User: The target is translation initiation factor IF-1: MSKSEVIEVEAQVVQALPNTMFRCEFELGGKKHMVLTHIAGRLRKNFIRILPGDNVRLELSPYDLTRGRITRRL
The starting antibody Fv, numbered sequentially along each chain, is: VH: QVQLVQSGAEVKKPGSSVKVSCKASGYGFTDLAAHWVRQAPGQGLEWIGVIVPQIGYIAYNQKFKGRATITADKSTSTAYMELSSLRSEDTAVYYCARLFRSILDKSYVTYVWGQGTLVTVSS VL: QIQLTQSPSSLSASVGDRVTITCSASSSIDYVYWYQQKPGKAPKAWIYKTSNLESGVPSRFSGSGSGTDYTLTISSLQPEDFATYYCQQSRNMRLTFGGGTKVEIK

In silico complex, binder last:
Amino acid sequence: MSKSEVIEVEAQVVQALPNTMFRCEFELGGKKHMVLTHIAGRLRKNFIRILPGDNVRLELSPYDLTRGRITRRL
Amino acid sequence: QVQLVQSGAEVKKPGSSVKVSCKASGYGFTDLAAHWVRQAPGQGLEWIGVIVPQIGYIAYNQKFKGRATITADKSTSTAYMELSSLRSEDTAVYYCARLFRSILDKSYVTYVWGQGTLVTVSS
Amino acid sequence: QIQLTQSPSSLSASVGDRVTITCSASSSIDYVYWYQQKPGKAPKAWIYKTSNLESGVPSRFSGSGSGTDYTLTISSLQPEDFATYYCQQSRNMRLTFGGGTKVEIK
């Protein structure tokens, strides 16, 4: 369910948080970026488990680059 | 309220490079992304690439990968596009188009365009 | 990559006519942006996020649509409306544009 004006990045899950949220980290331009994420409804509906250390694909909002959505476990 | 000013027109020979700048000025908006778009004479609009300076995200139209280099200077709110190995078919007006979100009305998200930079490539 | 197909590519109309321009996407998108361009000038932002008029755009202009099908409508064409109109989408921060619709005086 990709939306207009999203940015896709690959990231690693650093920390699991309450309410199926996750802190993820990705690297671009030699700098690390931390993002607060939630999982996409498709992943939750299909019981996909996300754990610290997992590599994931994120959709970032260009309107708030500190927030994202996990769309795929890689 | 927000204005984008591009560098002046250029005449180039085949095989050379051109670097176009795009400076944003004004306030009341959050600068989110800078796109480069060109328009050859009598033709439509063609996307070259984008930079999102906040995270260093850069993407190119595959047609220009290897020839186009997009950069930005956040301290001056200026984006740059450099196109190398110029050919006559690169003759076009080069536009910057920047994504802005109003600080006062976050539902107002729009693309603001620079005035364009004519690049003429001729032998 | 999402392709946008504008229709018609050109049209000839009289002052006072209702004009409808379509923009069809190759896959579902959330928004389109519309631009008006006059010869020798940069594209002007006209409609943002499908249906919202930019400041200074006359109320005779409207935009609508969802999914793959979007329209720009001019309810009563005026002399200053003769221009080329482009739609644009921005999924994954990758812009694509419709081929343009040139609106000419009959």

Model: Every structure and change in binding described here is a prediction, not a measurement.

User: What does heavy G56->D in CDR-H2 do?

Model: Predicted binding is about the same. The glycine only grazes target L28, while aspartate rests against target L28 and H33 and hydrogen-bonds to H33. Heavy V52 also reaches target L65. The added contacts bring no clear benefit, so glycine stays.

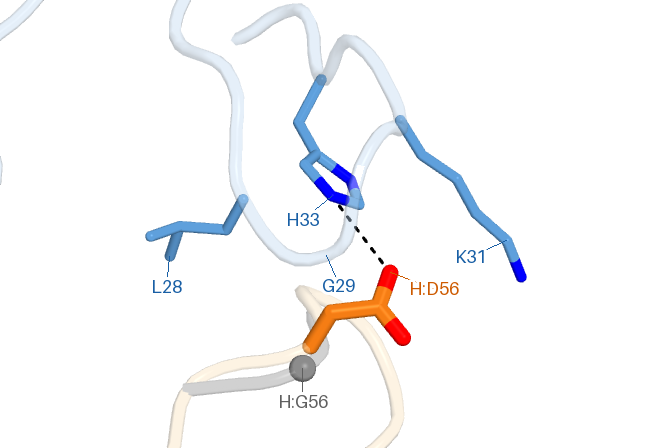
Heavy G56->D beside target L28, G29, K31 and H33, with the old side chain gray, the new one orange and target residues blue. Here and below, any dashes link polar atoms that lie close in one sampled model; some don't hold up in repeat predictions, and the text doesn't count them.

User: And heavy L99->I, in CDR-H3?

Model: The model sees little difference. Leucine brushes target E5 and P62; isoleucine leans on target Y63, while heavy R101 loses its hydrogen bond to that tyrosine's backbone. Gain and loss may cancel, and the parent sequence stands.

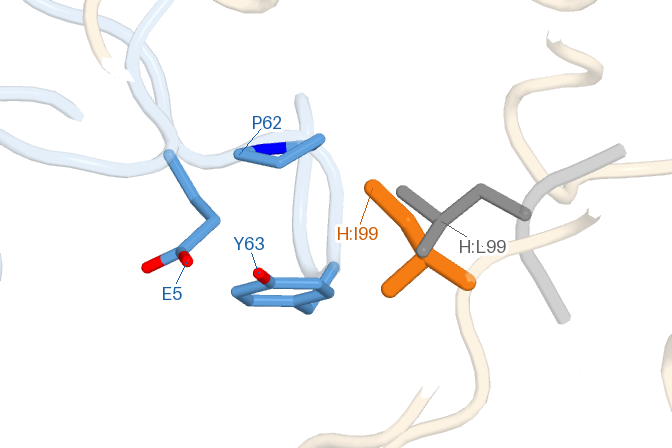
Heavy L99->I with target E5, P62 and Y63.

User: How does heavy I55->E in CDR-H2 fare?

Model: Predicted binding is weaker. Isoleucine nestles among target I7, F26, H33 and L65, with a backbone hydrogen bond to H33. The candidate cannot be placed reliably, but burying a charge in this largely hydrophobic patch is probably costly. Isoleucine stays.

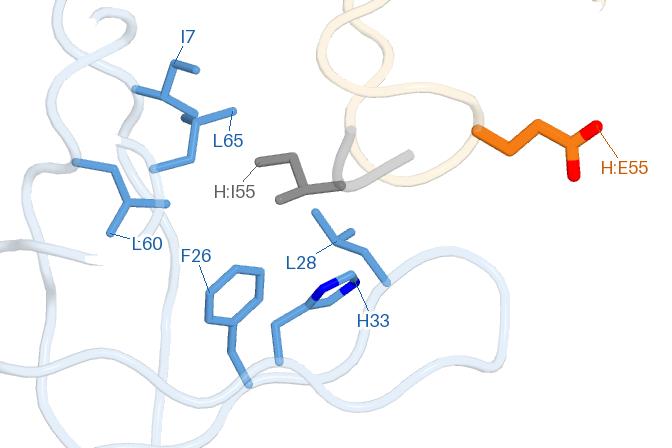
Heavy I55->E, overlaid on the parent's pose, with target I7, F26, L28, H33, L60 and L65.

User: What about heavy V52->M in the same loop?

Model: By the model, it is about as likely to bind. Valine touches target I7, and the longer methionine extends to target P62 and L65 as well. Either hydrophobic side chain seems adequate, and valine is retained.

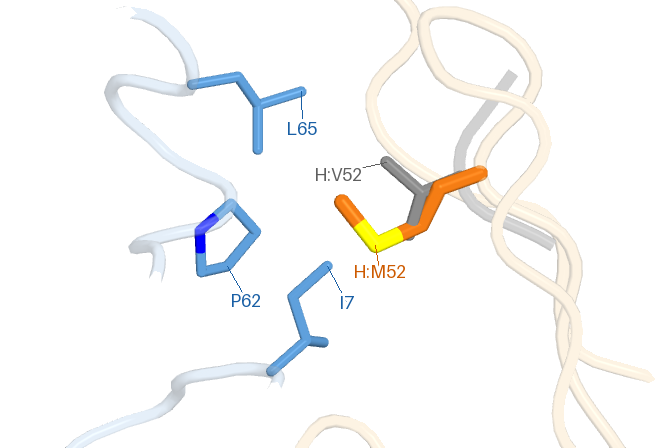
Heavy V52->M with target I7, P62 and L65.

User: What happens with heavy Y111->N in CDR-H3?

Model: Predicted binding becomes far weaker, so the swap is dropped. Tyrosine hydrogen-bonds to target E5. Asparagine can also donate hydrogen bonds but is probably too short to reach, though this candidate's own contacts are uncertain.

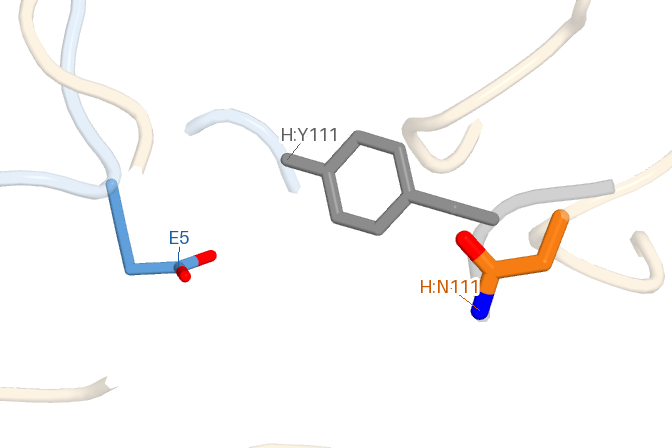
Heavy Y111->N with target E5.

User: And light R91->K, in CDR-L3?

Model: Predicted binding hardly moves. Arginine skims target S2, K3 and S4, whereas lysine settles against S4. The positive charge is conserved, which may explain the similarity. The parent sequence is unchanged.

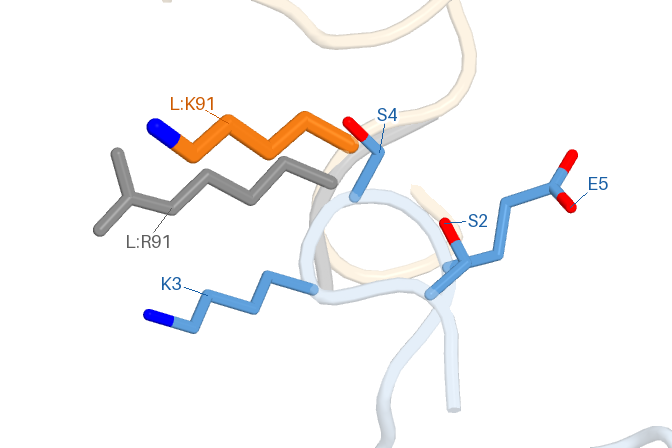
Light R91->K with target S2, K3, S4 and E5.

User: Next door, what does light N92->E do?

Model: It makes the antibody much less likely to bind, by the model, and is set aside. Asparagine lightly touches target S2, E5, V6 and E8. No dependable structure emerges for the candidate, but the target's nearby glutamates would plausibly repel another negative charge.

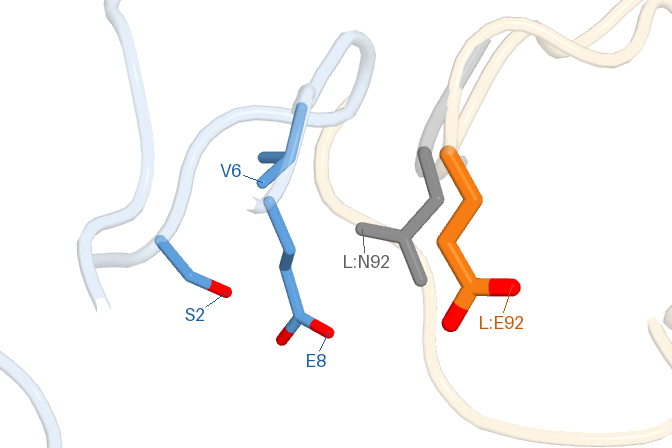
Light N92->E with target S2, V6 and E8.

User: How about light D30->W in CDR-L1?

Model: This candidate has weaker predicted binding, so aspartate remains. The aspartate lies against target K3 and hydrogen-bonds to the backbone of target S4. Where tryptophan would sit is unclear; it may forfeit that bond and crowd a polar spot.

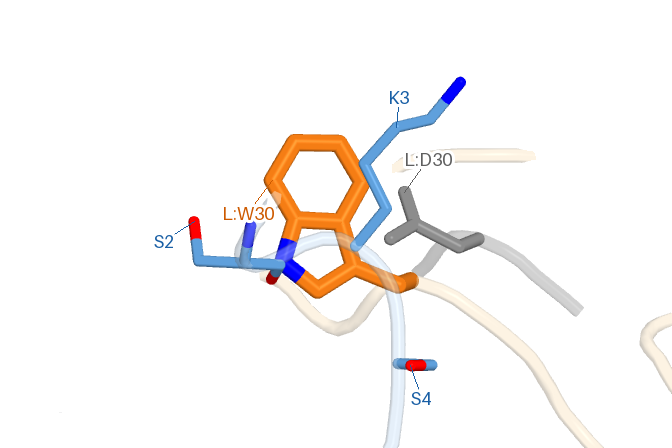
Light D30->W with target S2, K3 and S4.

User: What comes of light M93->R in CDR-L3?

Model: Binding is predicted to be far weaker. Methionine fits against target E5, I7 and P62. Arginine might seem a partner for E5, but its charge probably suits the nonpolar I7 and P62 poorly. The model offers no trustworthy arrangement to check this against, and methionine stays.

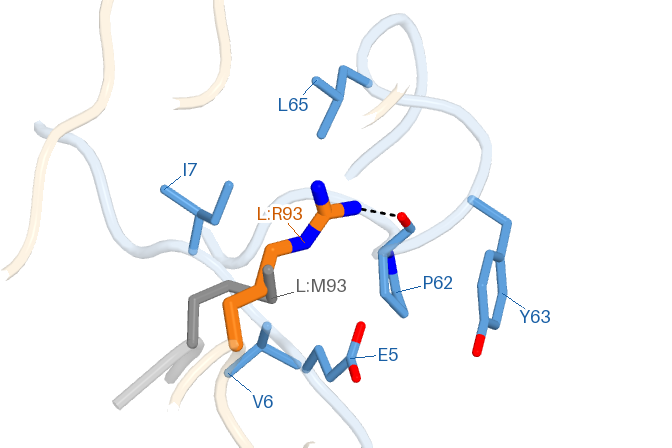
Light M93->R with target E5, V6, I7, P62, Y63 and L65.

User: And heavy V109->I in CDR-H3?

Model: It comes out level with the parent sequence in predicted binding and is not kept. Valine contacts target Y63, while isoleucine contacts target E5. Heavy L99 picks up Y63, perhaps compensating as heavy L32 loses contact with that residue and heavy R101 loses its bond to the Y63 backbone.

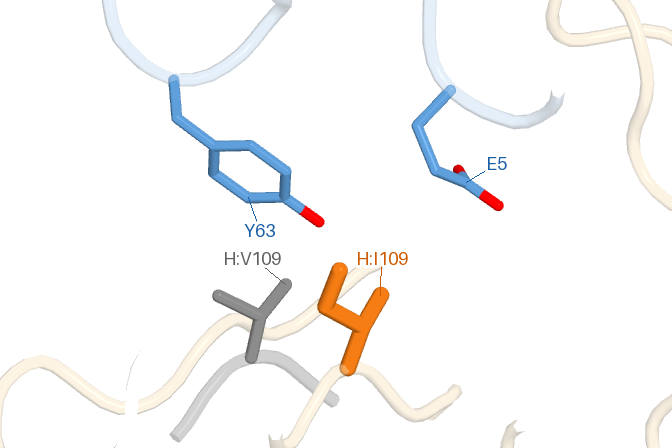
Heavy V109->I with target E5 and Y63.

User: What does light R91->E in CDR-L3 give?

Model: Stronger predicted binding. Where arginine only skims target S2, K3 and S4, glutamate lies against K3. Light D30 also gains contact with S2 and hydrogen bonds to S2 and the K3 backbone. A negative charge probably suits the target's lysine better than either arginine or lysine does. This candidate becomes the parent sequence.

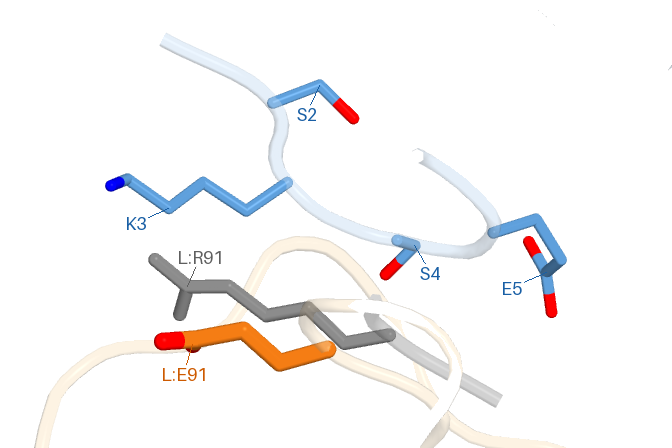
Light R91->E with target S2, K3, S4 and E5.

User: With light E91 in place, how does heavy L99->I fare?

Model: Here predicted binding is weaker, and leucine stays. In this parent sequence, leucine rests on both target E5 and Y63; isoleucine keeps only Y63. Heavy V52 gains target L65, but light M93 loses a backbone hydrogen bond with target V6. The previously neutral swap may cost more now because leucine is better seated.

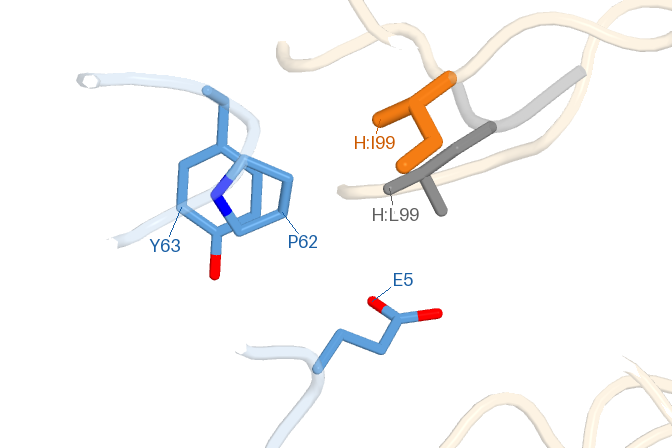
Heavy L99->I with target E5, P62 and Y63.

User: What about heavy L32->P in CDR-H1?

Model: By the model, this candidate is more likely to bind. Leucine touches only target Y63 in the current parent sequence, whereas proline meets both target P62 and Y63. Its compact ring may fit that surface while steadying the antibody loop. The swap is carried forward with light E91.

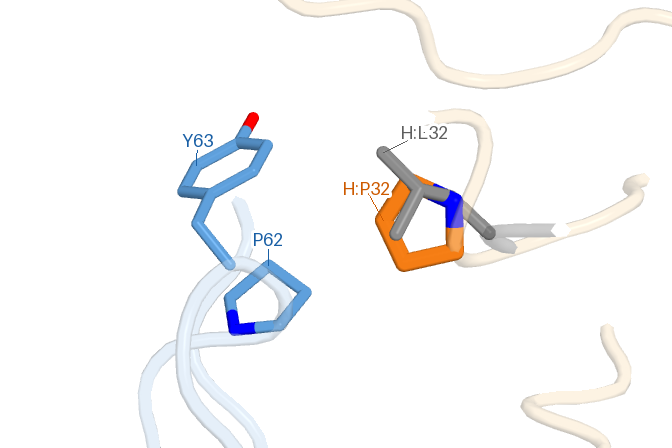
Heavy L32->P with target P62 and Y63.

User: And heavy P32->V at that position?

Model: Predicted binding is much weaker, so proline stays. Valine holds target P62 but loses Y63. Heavy L99 also leaves Y63, and heavy Y111 and light Y33 no longer pack against target E5, although heavy R101 regains its bond to the Y63 backbone. Such scattered losses suggest that proline helps position the wider interface.

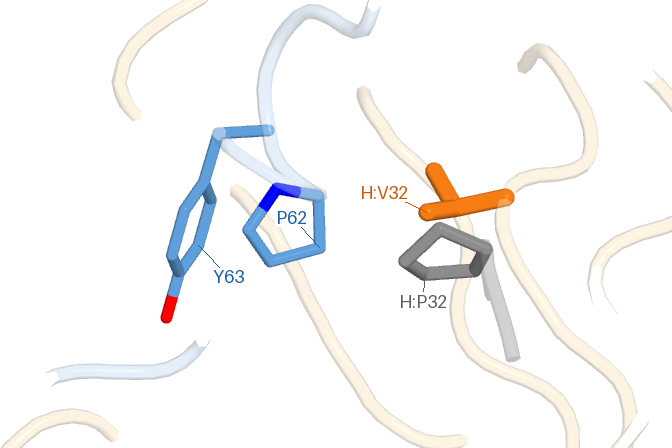
Heavy P32->V with target P62 and Y63.

User: What is the effect of light N92->Y in CDR-L3?

Model: The model predicts stronger binding, and the swap joins the parent sequence. Asparagine by now touches target E8 and shares a backbone hydrogen bond with target K3. Tyrosine preserves both, adds hydrogen bonds to target K3 and E59, and lies against target K3, V6 and E59. Light M93 also gains contact with target P62. A long, neutral side chain with a hydroxyl can apparently span this acidic area without the repulsion glutamate would face.

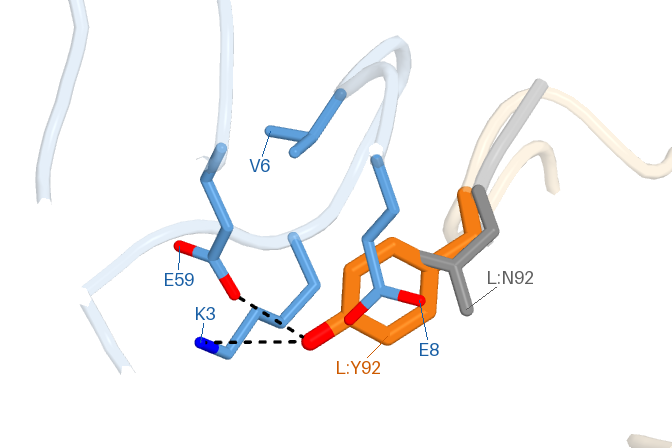
Light N92->Y with target K3, V6, E8 and E59.

User: Which candidate is best overall?

Model: The one combining heavy L32->P with light R91->E/N92->Y. Its predicted binding is far stronger than the starting antibody's, and its interface is modelled with confidence.
Its sequence is: VH: QVQLVQSGAEVKKPGSSVKVSCKASGYGFTDPAAHWVRQAPGQGLEWIGVIVPQIGYIAYNQKFKGRATITADKSTSTAYMELSSLRSEDTAVYYCARLFRSILDKSYVTYVWGQGTLVTVSS VL: QIQLTQSPSSLSASVGDRVTITCSASSSIDYVYWYQQKPGKAPKAWIYKTSNLESGVPSRFSGSGSGTDYTLTISSLQPEDFATYYCQQSEYMRLTFGGGTKVEIK

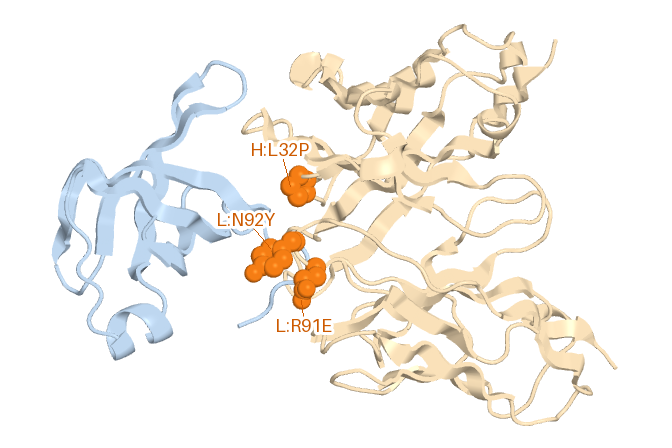
The whole final complex, with the target pale blue, the antibody pale orange and the side chains that differ from the start as orange spheres.

User: What does this target want from a binder?

Model: The predictions favor polar partners along the target's N-terminal stretch. Acidic light D30 and E91 sit by target K3, while heavy Y111 and light Y31, Y33 and S90 hydrogen-bond to target E5. Light Y92 reaches across to target E59, and the CDR-L3 backbone pairs with the target's own.

Elsewhere they favor nonpolar packing: light M93 against target I7 and P62, heavy I55 against target F26, H33 and L65, a rigid proline at heavy 32 against target P62 and Y63, and leucine at heavy 99 between target E5 and Y63.

They disfavor glutamate at heavy 55 or light 92, arginine at light 93, bulky tryptophan at light 30, a short asparagine at heavy 111 and valine at heavy 32. Extra contacts alone, as at heavy 52 and 56, do not ensure stronger predicted binding.